# Nanobody design against a Verrucomicrobiaceae plasmid stabilization protein

The target was a plasmid stabilization protein from Verrucomicrobiaceae, possibly a single domain of it.

Target sequence: MLPAVFHQEAIQELEEAVVWYAERSPRVAARFQEAIEAGVRSAQEHPERHAFLRQTGKRAVRLDRYPYLIVYEQHPGHIWINAIAHEKRHPDYWLGREL

Starting nanobody, numbered sequentially along the chain: QVQLVESGGGLVQAGGSLRLSCAASGITFSDNLTGWYRQAPGKERELVAGIGASGGRTYYADSVKGRFTISRDNAKNTVYLQMNSLKPEDTAVYYCAALSYYQIMRTYWGQGTQVTVSS

Structure prediction before any mutation:
């Protein structure tokens, strides 16, 4: 299992999504946090298993019940979480994120 | 080892106040998304209030807005929930939780503290 390193803006996106769900349903917000945790762990355990996101050079975990992607890259010794992105947002806004 | 310890629960009459505390060891609250959750008997656990790592932004469930305040004391590595104007519907076990972003992403939970609001 590789350690995960989050881009600061990915942390902000996760926190904003949690707020959005909490304002609508506190129970859904709790489930969303659990789904993110499971998705990140899946990428940590099997970083090569998830499909590349088009021609971005980055992989994504699609959450089953939520319109969000966990966008990541595998690096030697860790995975780099670039974004917690809404599926309908264009990838331009996170493509330039680097360590 | 990460440990979260809640305190401050108890029995209070409706309209009263309680202040919950959650002290952490092995994890730094200012680096993590931290929150309070509650679970009433026979119900699913729900988010009550949260405080974020990035700038310490706070958020609340609609049912507690204006009555509850979450805060963090970074020097004591402690998160608080000030609960005012308590209602019988607030009766639940309250849990402190922290979502770690580092190494292995994981949510850490306290053991919970009972809050009982009598009418």
């Amino acid at each position: 299992m590789l350690p995960a390193v989050f881009h600061q803006e990915a942390i902000q996106e996760l926190e904003e999504a949690v707020v959005w769900y909490a304002e609508r349903s506190p129970r859904v917000a709790a489930r969303f946090q659990e789904a993110i945790e499971a998705g990140v762990r899946s990428a940590q355990e099997h970083p090569e298993r998830h499909a590349f996101l088009r021609q971005t050079g980055k992989r994504a975990v699609r959450l089953d019940r939520y319109p969000y992607l966990i966008v990541y890259e595998q690096h030697p010794g860790h995975i780099w979480i670039n974004a917690i992105a809404h599926e309908k947002r264009h990838p331009d806004y996170w493509l330039g994120r680097e360590l | 080892q990460v440990q979260l310890v809640e305190s401050g629960g108890g029995l209070v009459q409706a309209g009263g106040s309680l202040r919950l505390s959650c002290a952490a060891s092995g994890i730094t609250f200012s680096d993590n998304l931290t929150g309070w959750y509650r679970q009433a008997p026979g119900k699913e656990r729900e988010l009550v209030a949260g405080i974020g790592a990035s700038g310490g932004r706070t958020y609340y469930a609609d049912s507690v807005k204006g009555r509850f305040t979450i805060s963090r004391d970074n020097a004591k590595n402690t998160v608080y929930l000030q609960m005012n104007s308590l209602k019988p519907e607030d009766t639940a076990v309250y849990y402190c939780a922290a979502l770690s972003y580092y190494q292995i992403m994981r949510t850490y939970w306290g053991q919970g503290t009972q809050v009982t609001v009598s009418s």

All structures and binding outcomes here were computed, and none was measured by experiment.

## 1. A53T and Q103G

This double mutant was predicted to improve binding greatly over the starting nanobody. In CDR2, Thr53 kept the backbone hydrogen bond that Ala53 had made with target Glu15. In CDR3, Gly103 kept the main-chain pairing with target Ala4, a strand residue, and a backbone hydrogen bond to target Gln44. Nearby, the nanobody's Met105 gained its own backbone bond to Gln44.

Glycine may have let the loop settle more closely, but neither mutation was tested alone, so the credit could not be assigned. Both were carried forward as the baseline.

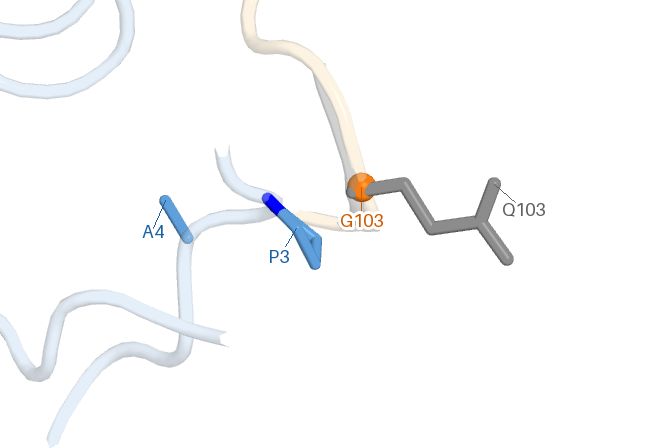
Q103G beside target Pro3 and Ala4, with the old side chain in gray, the new one in orange and target residues in blue. Here and below, any dashes link polar atoms that lie close in one sampled model; the text counts only contacts that most of the models share.

## 2. Y101R

The mutant came out far behind the baseline in the prediction. Tyr101 of CDR3 had rested against target Phe6, Ile11 and Leu14 while hydrogen bonding to Glu15. Arginine reached only Phe6 and Ile11, and the nanobody's Met105 lost touch with target Ile36. A flexible, charged side chain was probably a poor substitute for a ring on this hydrophobic patch, even with an acidic residue at its edge.

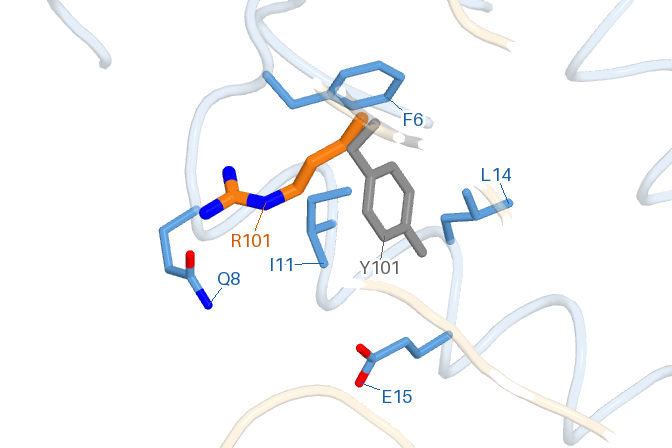
Y101R with target Phe6, Gln8, Ile11, Leu14 and Glu15.

## 3. N32I

The predicted effect was strongly negative. Neither asparagine nor isoleucine at this CDR1 position made a lasting contact with the target, and the only change elsewhere was that the nanobody's Met105 met target Glu37. The contacts did not explain the loss, though Asn32 may have helped to shape its own loop.

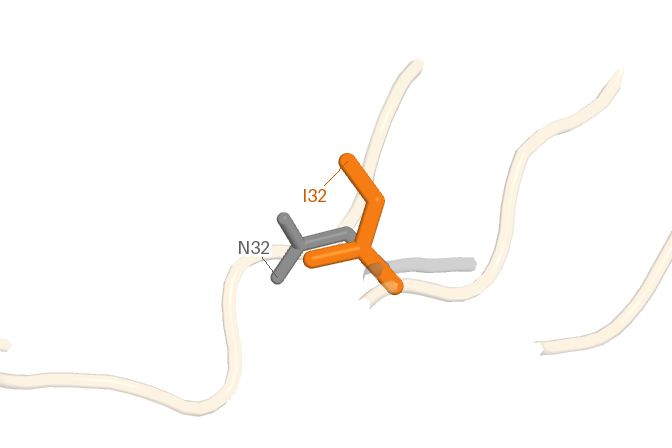
N32I, with no target residue near enough to be drawn.

## 4. L33N

This mutation was predicted to destabilize the complex severely. Leu33 of CDR1 had lain against target Glu15, whereas asparagine merely grazed Glu15 and Gln33. The nanobody's Tyr101 also lost its hydrogen bond to Glu15. Leucine's nonpolar bulk may have held the glutamate in place for that bond, a job the shorter, polar asparagine could not do.

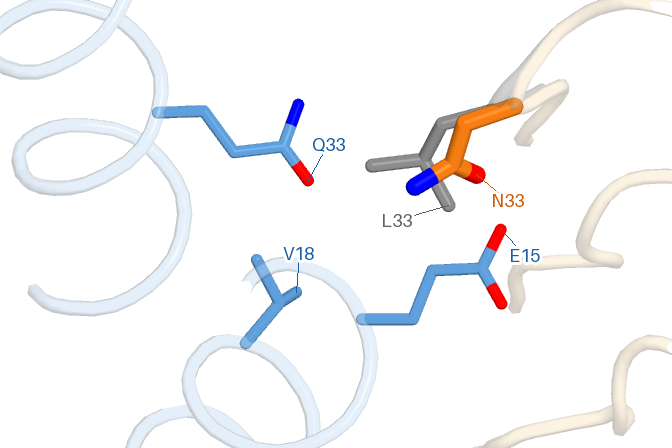
L33N with target Glu15, Val18 and Gln33.

## 5. M105L

Leucine was predicted to impair binding sharply. Met105 of CDR3 had nestled among target Phe6, Ile36 and Val40, with its backbone bonded to Gln44. Leucine kept those hydrophobic neighbors and added Glu37, but lost the hydrogen bond. The nanobody's Tyr101 also came away from Phe6, while its Leu99 and Thr107 picked up contacts elsewhere. The branched side chain seemed to shift a loop that the slender, flexible methionine had allowed to lie well.

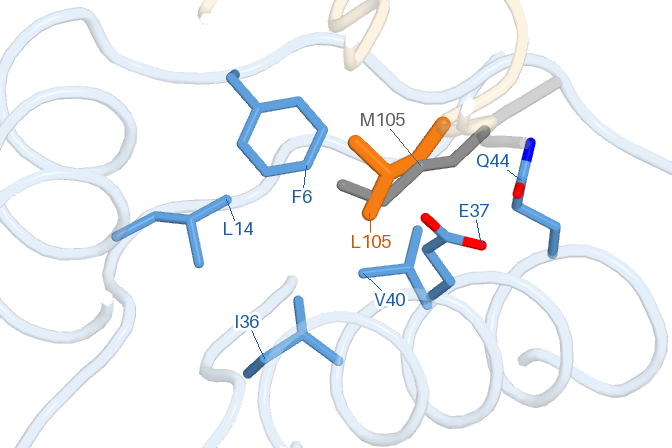
M105L with target Phe6, Leu14, Ile36, Glu37, Val40 and Gln44.

## 6. T53Y

In the prediction, this mutant came out behind. Tyrosine preserved the backbone hydrogen bond from nanobody position 53 to target Glu15 and added packing against target Ile11. No contact was lost, so the cause was unclear, although a large ring may have been awkward to accommodate in this part of CDR2.

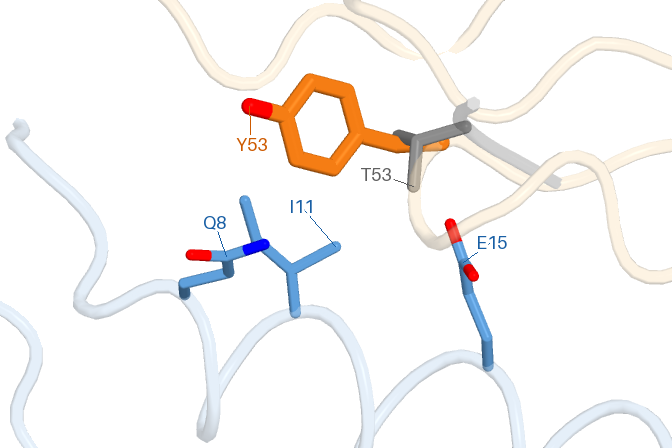
T53Y with target Gln8, Ile11 and Glu15.

## 7. Y101F

The predicted effect was negative. Phenylalanine covered target Phe6, Ile11 and Leu14 as tyrosine had, but without a hydroxyl it could not hydrogen bond to Glu15. That isolated change suggested that the hydroxyl mattered in its own right. The loss was milder than with arginine, consistent with the ring also contributing. Tyr101 stayed in the baseline.

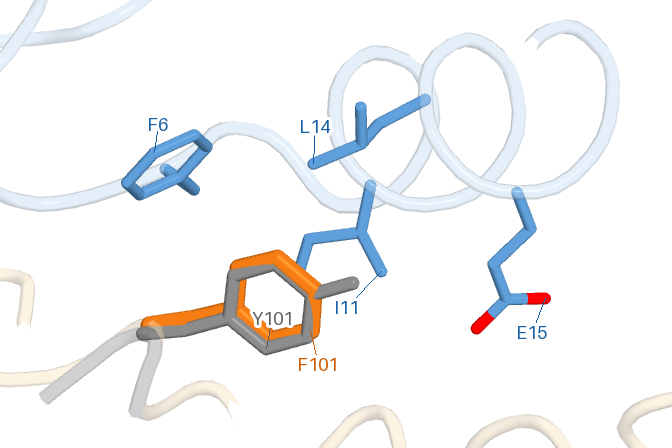
Y101F with target Phe6, Ile11, Leu14 and Glu15.

## 8. G52S

Serine was predicted to stabilize the complex. Like the glycine before it, this CDR2 residue only brushed target Glu15, and the changes appeared around it. The nanobody's Leu33 gained packing against target Val18 and Gln33, and Thr53 closed onto Glu15, although framework Glu44 stopped packing against target Arg27.

Serine allows fewer backbone conformations than glycine and may have steadied the loop against the helix. G52S joined A53T and Q103G in the baseline.

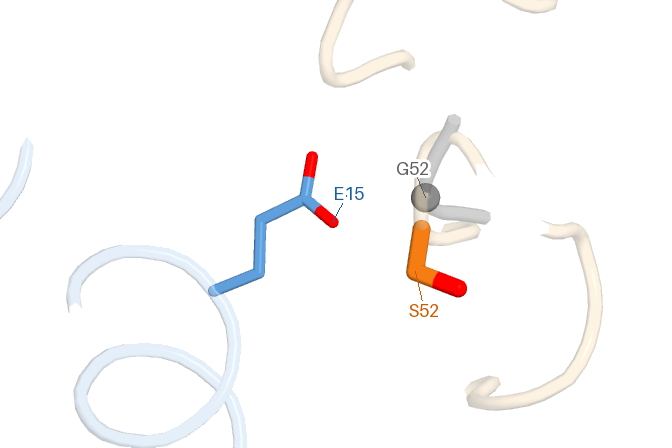
G52S with target Glu15.

## 9. R57T and Y101F

Together, these mutations were predicted to impair binding heavily. Arg57 of CDR2 had lain along target Val19 and formed a salt bridge with Glu23. The short, neutral threonine lost the bridge and scarcely reached Val19. Phe101 again gave up the bond to target Glu15, and the packing that nanobody Leu33 and Thr53 had gained with G52S disappeared.

The loss exceeded that of Y101F alone, hinting at a role for Arg57, but the baselines differed and R57T was never isolated.

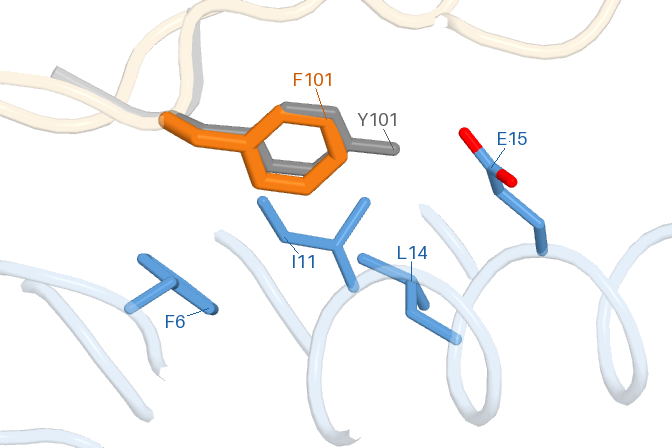
Y101F, one mutation of the pair, with target Phe6, Ile11, Leu14 and Glu15.

## 10. S52Y and Y101F

This pair came out far behind in the prediction. Tyr52 pressed against target Glu15 and Val19, where serine had made little contact, while Phe101 lost its hold on Glu15. The nanobody's Leu33 parted from target Val18 and Gln33, and framework Leu47 from target Pro26. A bulky residue at position 52 may have propped the surfaces apart, though its effect could not be separated from that of the missing hydroxyl.

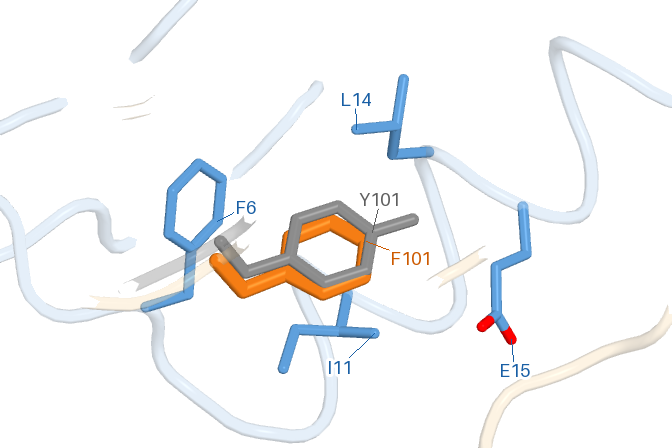
Y101F, from the mutant that also carried S52Y, with target Phe6, Ile11, Leu14 and Glu15.

## 11. Y59A and G103S

The double mutant was predicted to destabilize the complex greatly. Tyr59 of CDR2 had spanned target Val18, Val19 and Ala22, a nonpolar stretch of helix suited to a broad ring, and alanine reached only Val19. Ser103 retained the backbone bonds to target Ala4 and Gln44, but the nanobody's Met105 lost its bond to Gln44. Either the uncovered helix or an altered CDR3 could have been responsible.

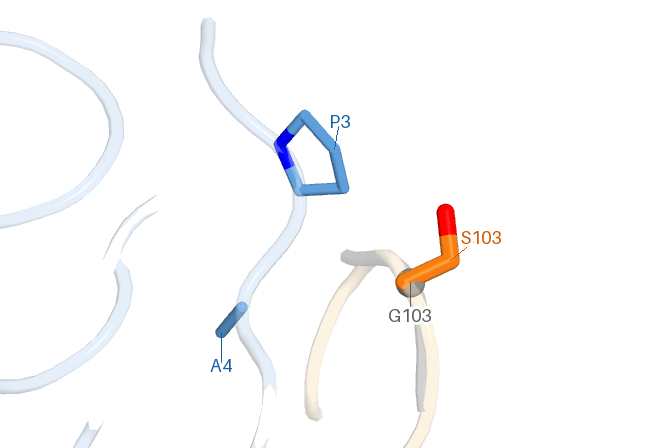
G103S with target Pro3 and Ala4.

## 12. N32I

On the baseline that now contained Ser52, the predicted effect of N32I was again strongly negative. Position 32 still made no stable contact. This time the nanobody's Leu33 and Thr53 lost packing, and framework Lys43 drew near the like-charged target Arg27, although Arg45 gained a salt bridge with target Glu34. These scattered changes suggested an indirect effect on how the nanobody sat.

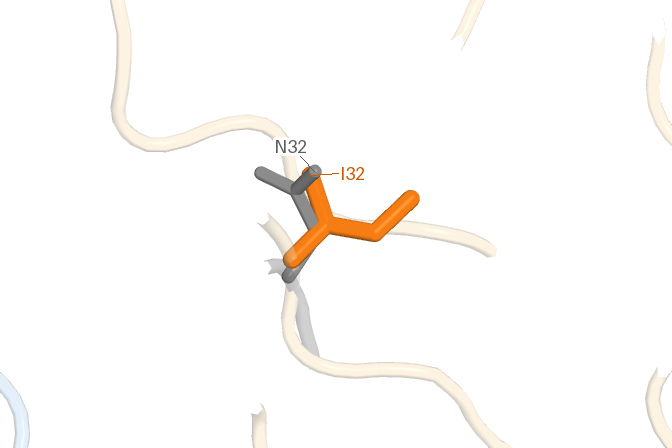
N32I, shown without target residues because none lay close enough.

## 13. Y101R and Y102W

This combination was predicted to impair binding severely. In the baseline, Tyr101 had engaged target Phe6, Ile11, Leu14 and Glu15, while Tyr102 had only skimmed Ala4. The mutant could not be placed reliably on the target, so its contacts could not be interpreted. Y101R had already fared very poorly alone, leaving the contribution of tryptophan unknown.

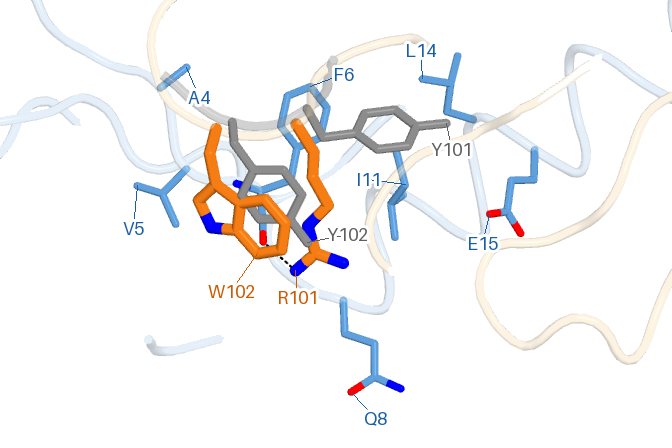
Y101R and Y102W with target Ala4, Val5, Phe6, Gln8, Ile11, Leu14 and Glu15.

## 14. S54T

The mutant came out about level with the baseline in the prediction. Ser54 of CDR2 had made no persistent contact, whereas threonine touched target Gln12 and hydrogen bonded to Glu15 through both backbone and side chain. Bonds to a glutamate that already had partners may have done little more than replace bonds to water. The mutation was not kept.

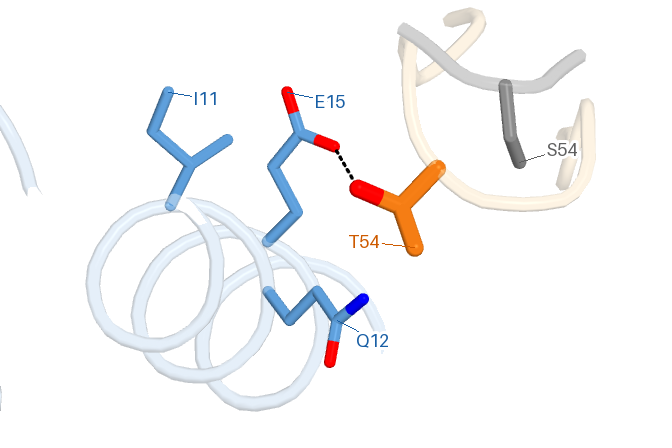
S54T with target Ile11, Gln12 and Glu15.

## 15. L99W

Tryptophan was predicted to destabilize the complex markedly. Leu99 of CDR3 had rested on target Glu37. The larger ring hydrogen bonded to that residue and also reached Leu14, Gln33 and Ile36. Meanwhile, the nanobody's Leu33 left target Gln33, Tyr59 left Val18, and Met105 lost its bond to Gln44. The tryptophan probably acted as a wedge, making its contacts at the expense of all three loops.

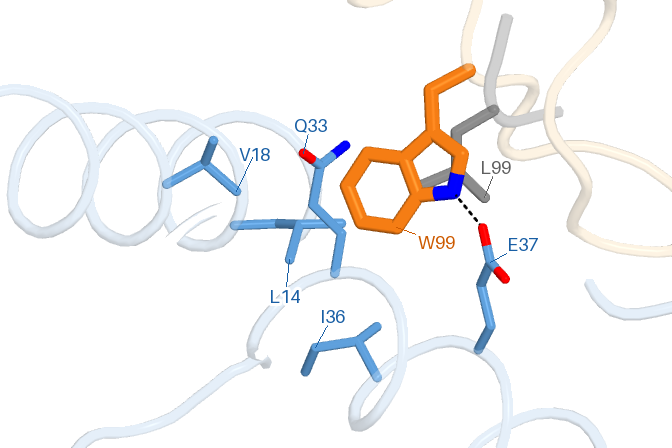
L99W with target Leu14, Val18, Gln33, Ile36 and Glu37.

## 16. M105L

Repeated with Ser52 present, this mutation again came out far behind in the prediction. Leucine touched target Phe6, Ile36, Glu37 and Val40, but once more lacked methionine's backbone bond to Gln44. The nanobody's Leu33, Tyr59 and Tyr101 each lost some packing too. The agreement between baselines suggested that shape mattered here as well as hydrophobicity.

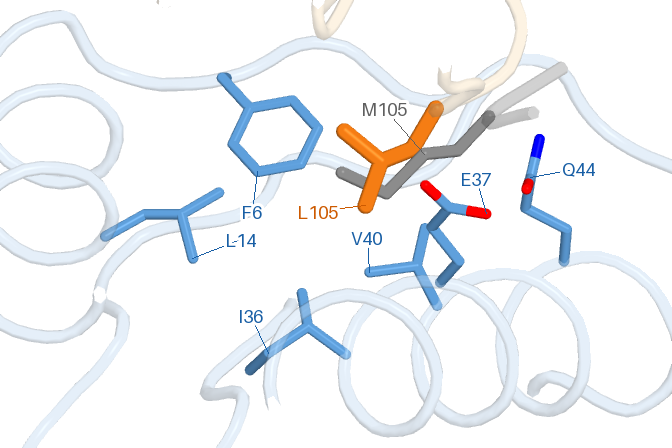
M105L among target Phe6, Leu14, Ile36, Glu37, Val40 and Gln44.

## 17. I104V

The predicted effect of this shortening was negative. Both isoleucine and valine at this CDR3 position lay against target Met1 and Arg41, so a change of partners did not explain it. With one carbon fewer, valine may simply have covered them less fully.

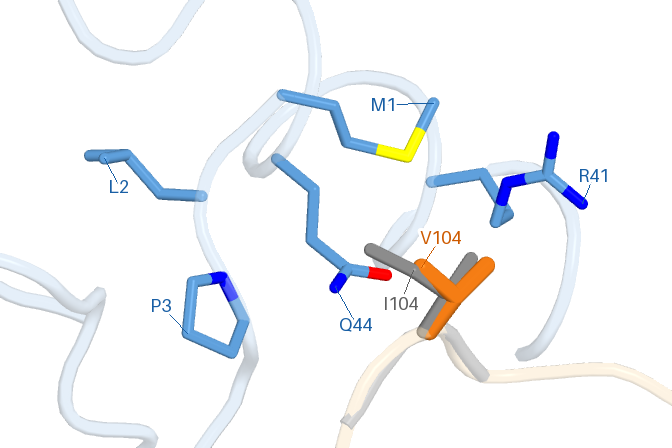
I104V with target Met1, Leu2, Pro3, Arg41 and Gln44.

## 18. G55K

Lysine was predicted to improve binding. Gly55 of CDR2 had made no regular contact, while Lys55 came just within reach of target Glu16, and the nanobody's Ser52 settled against Glu15. No salt bridge appeared, but a positive charge near these glutamates may have supplied a looser attraction. The mutation was kept.

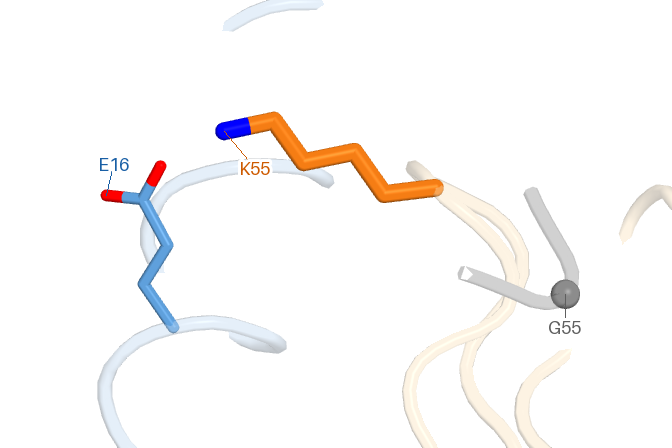
G55K near target Glu16, with the previous nanobody overlaid on the new pose.

## The final design and what the target favors

The best design carried G52S, A53T, G55K and Q103G. It came out far ahead of the starting nanobody in the prediction, with a confidently modelled interface.

Final sequence: QVQLVESGGGLVQAGGSLRLSCAASGITFSDNLTGWYRQAPGKERELVAGISTSKGRTYYADSVKGRFTISRDNAKNTVYLQMNSLKPEDTAVYYCAALSYYGIMRTYWGQGTQVTVSS

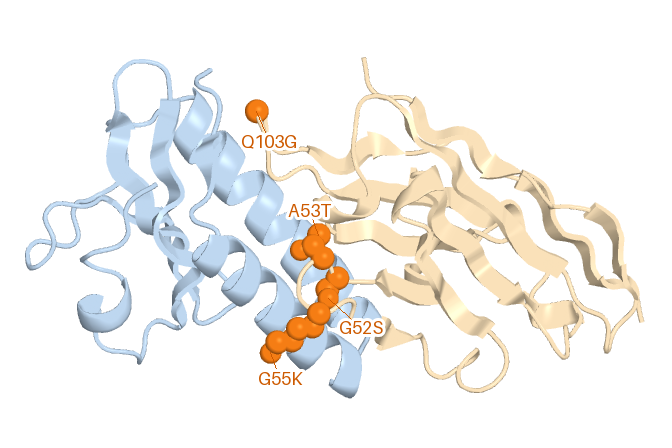
The whole final complex, with the target in pale blue, the nanobody in pale orange and side chains that differ from the start as orange spheres.

In CDR3, the predictions favored tyrosine at position 101, with its ring on target Phe6, Ile11 and Leu14 and its hydroxyl at Glu15. They preferred methionine to leucine at 105, against target Phe6, Ile36 and Val40, along with leucine at 99 and isoleucine at 104. Position 103 bound target Ala4 and Gln44 through its backbone, and glycine there belonged to the best design, although its benefit was never isolated.

Around target Glu15, the predictions favored a nonpolar Leu33, small polar residues at nanobody positions 52 and 53, and lysine at 55 near Glu16. Nanobody Arg57 and Tyr59 covered the helix from Val18 to Glu23, and shortening either, tested only in double mutants, went with large predicted losses. Framework Glu44 paired with target Arg27 and Arg31, framework Leu47 lay on Pro26, and CDR3 Thr107 bonded to Glu37, but these positions went untested.

The predictions argued against large aromatics at nanobody positions 53 and 99, and possibly 52, against arginine or phenylalanine at 101, and against isoleucine in place of Asn32. Overall, they favored modest changes that preserved the existing packing and hydrogen bonds over larger side chains that added contacts of their own.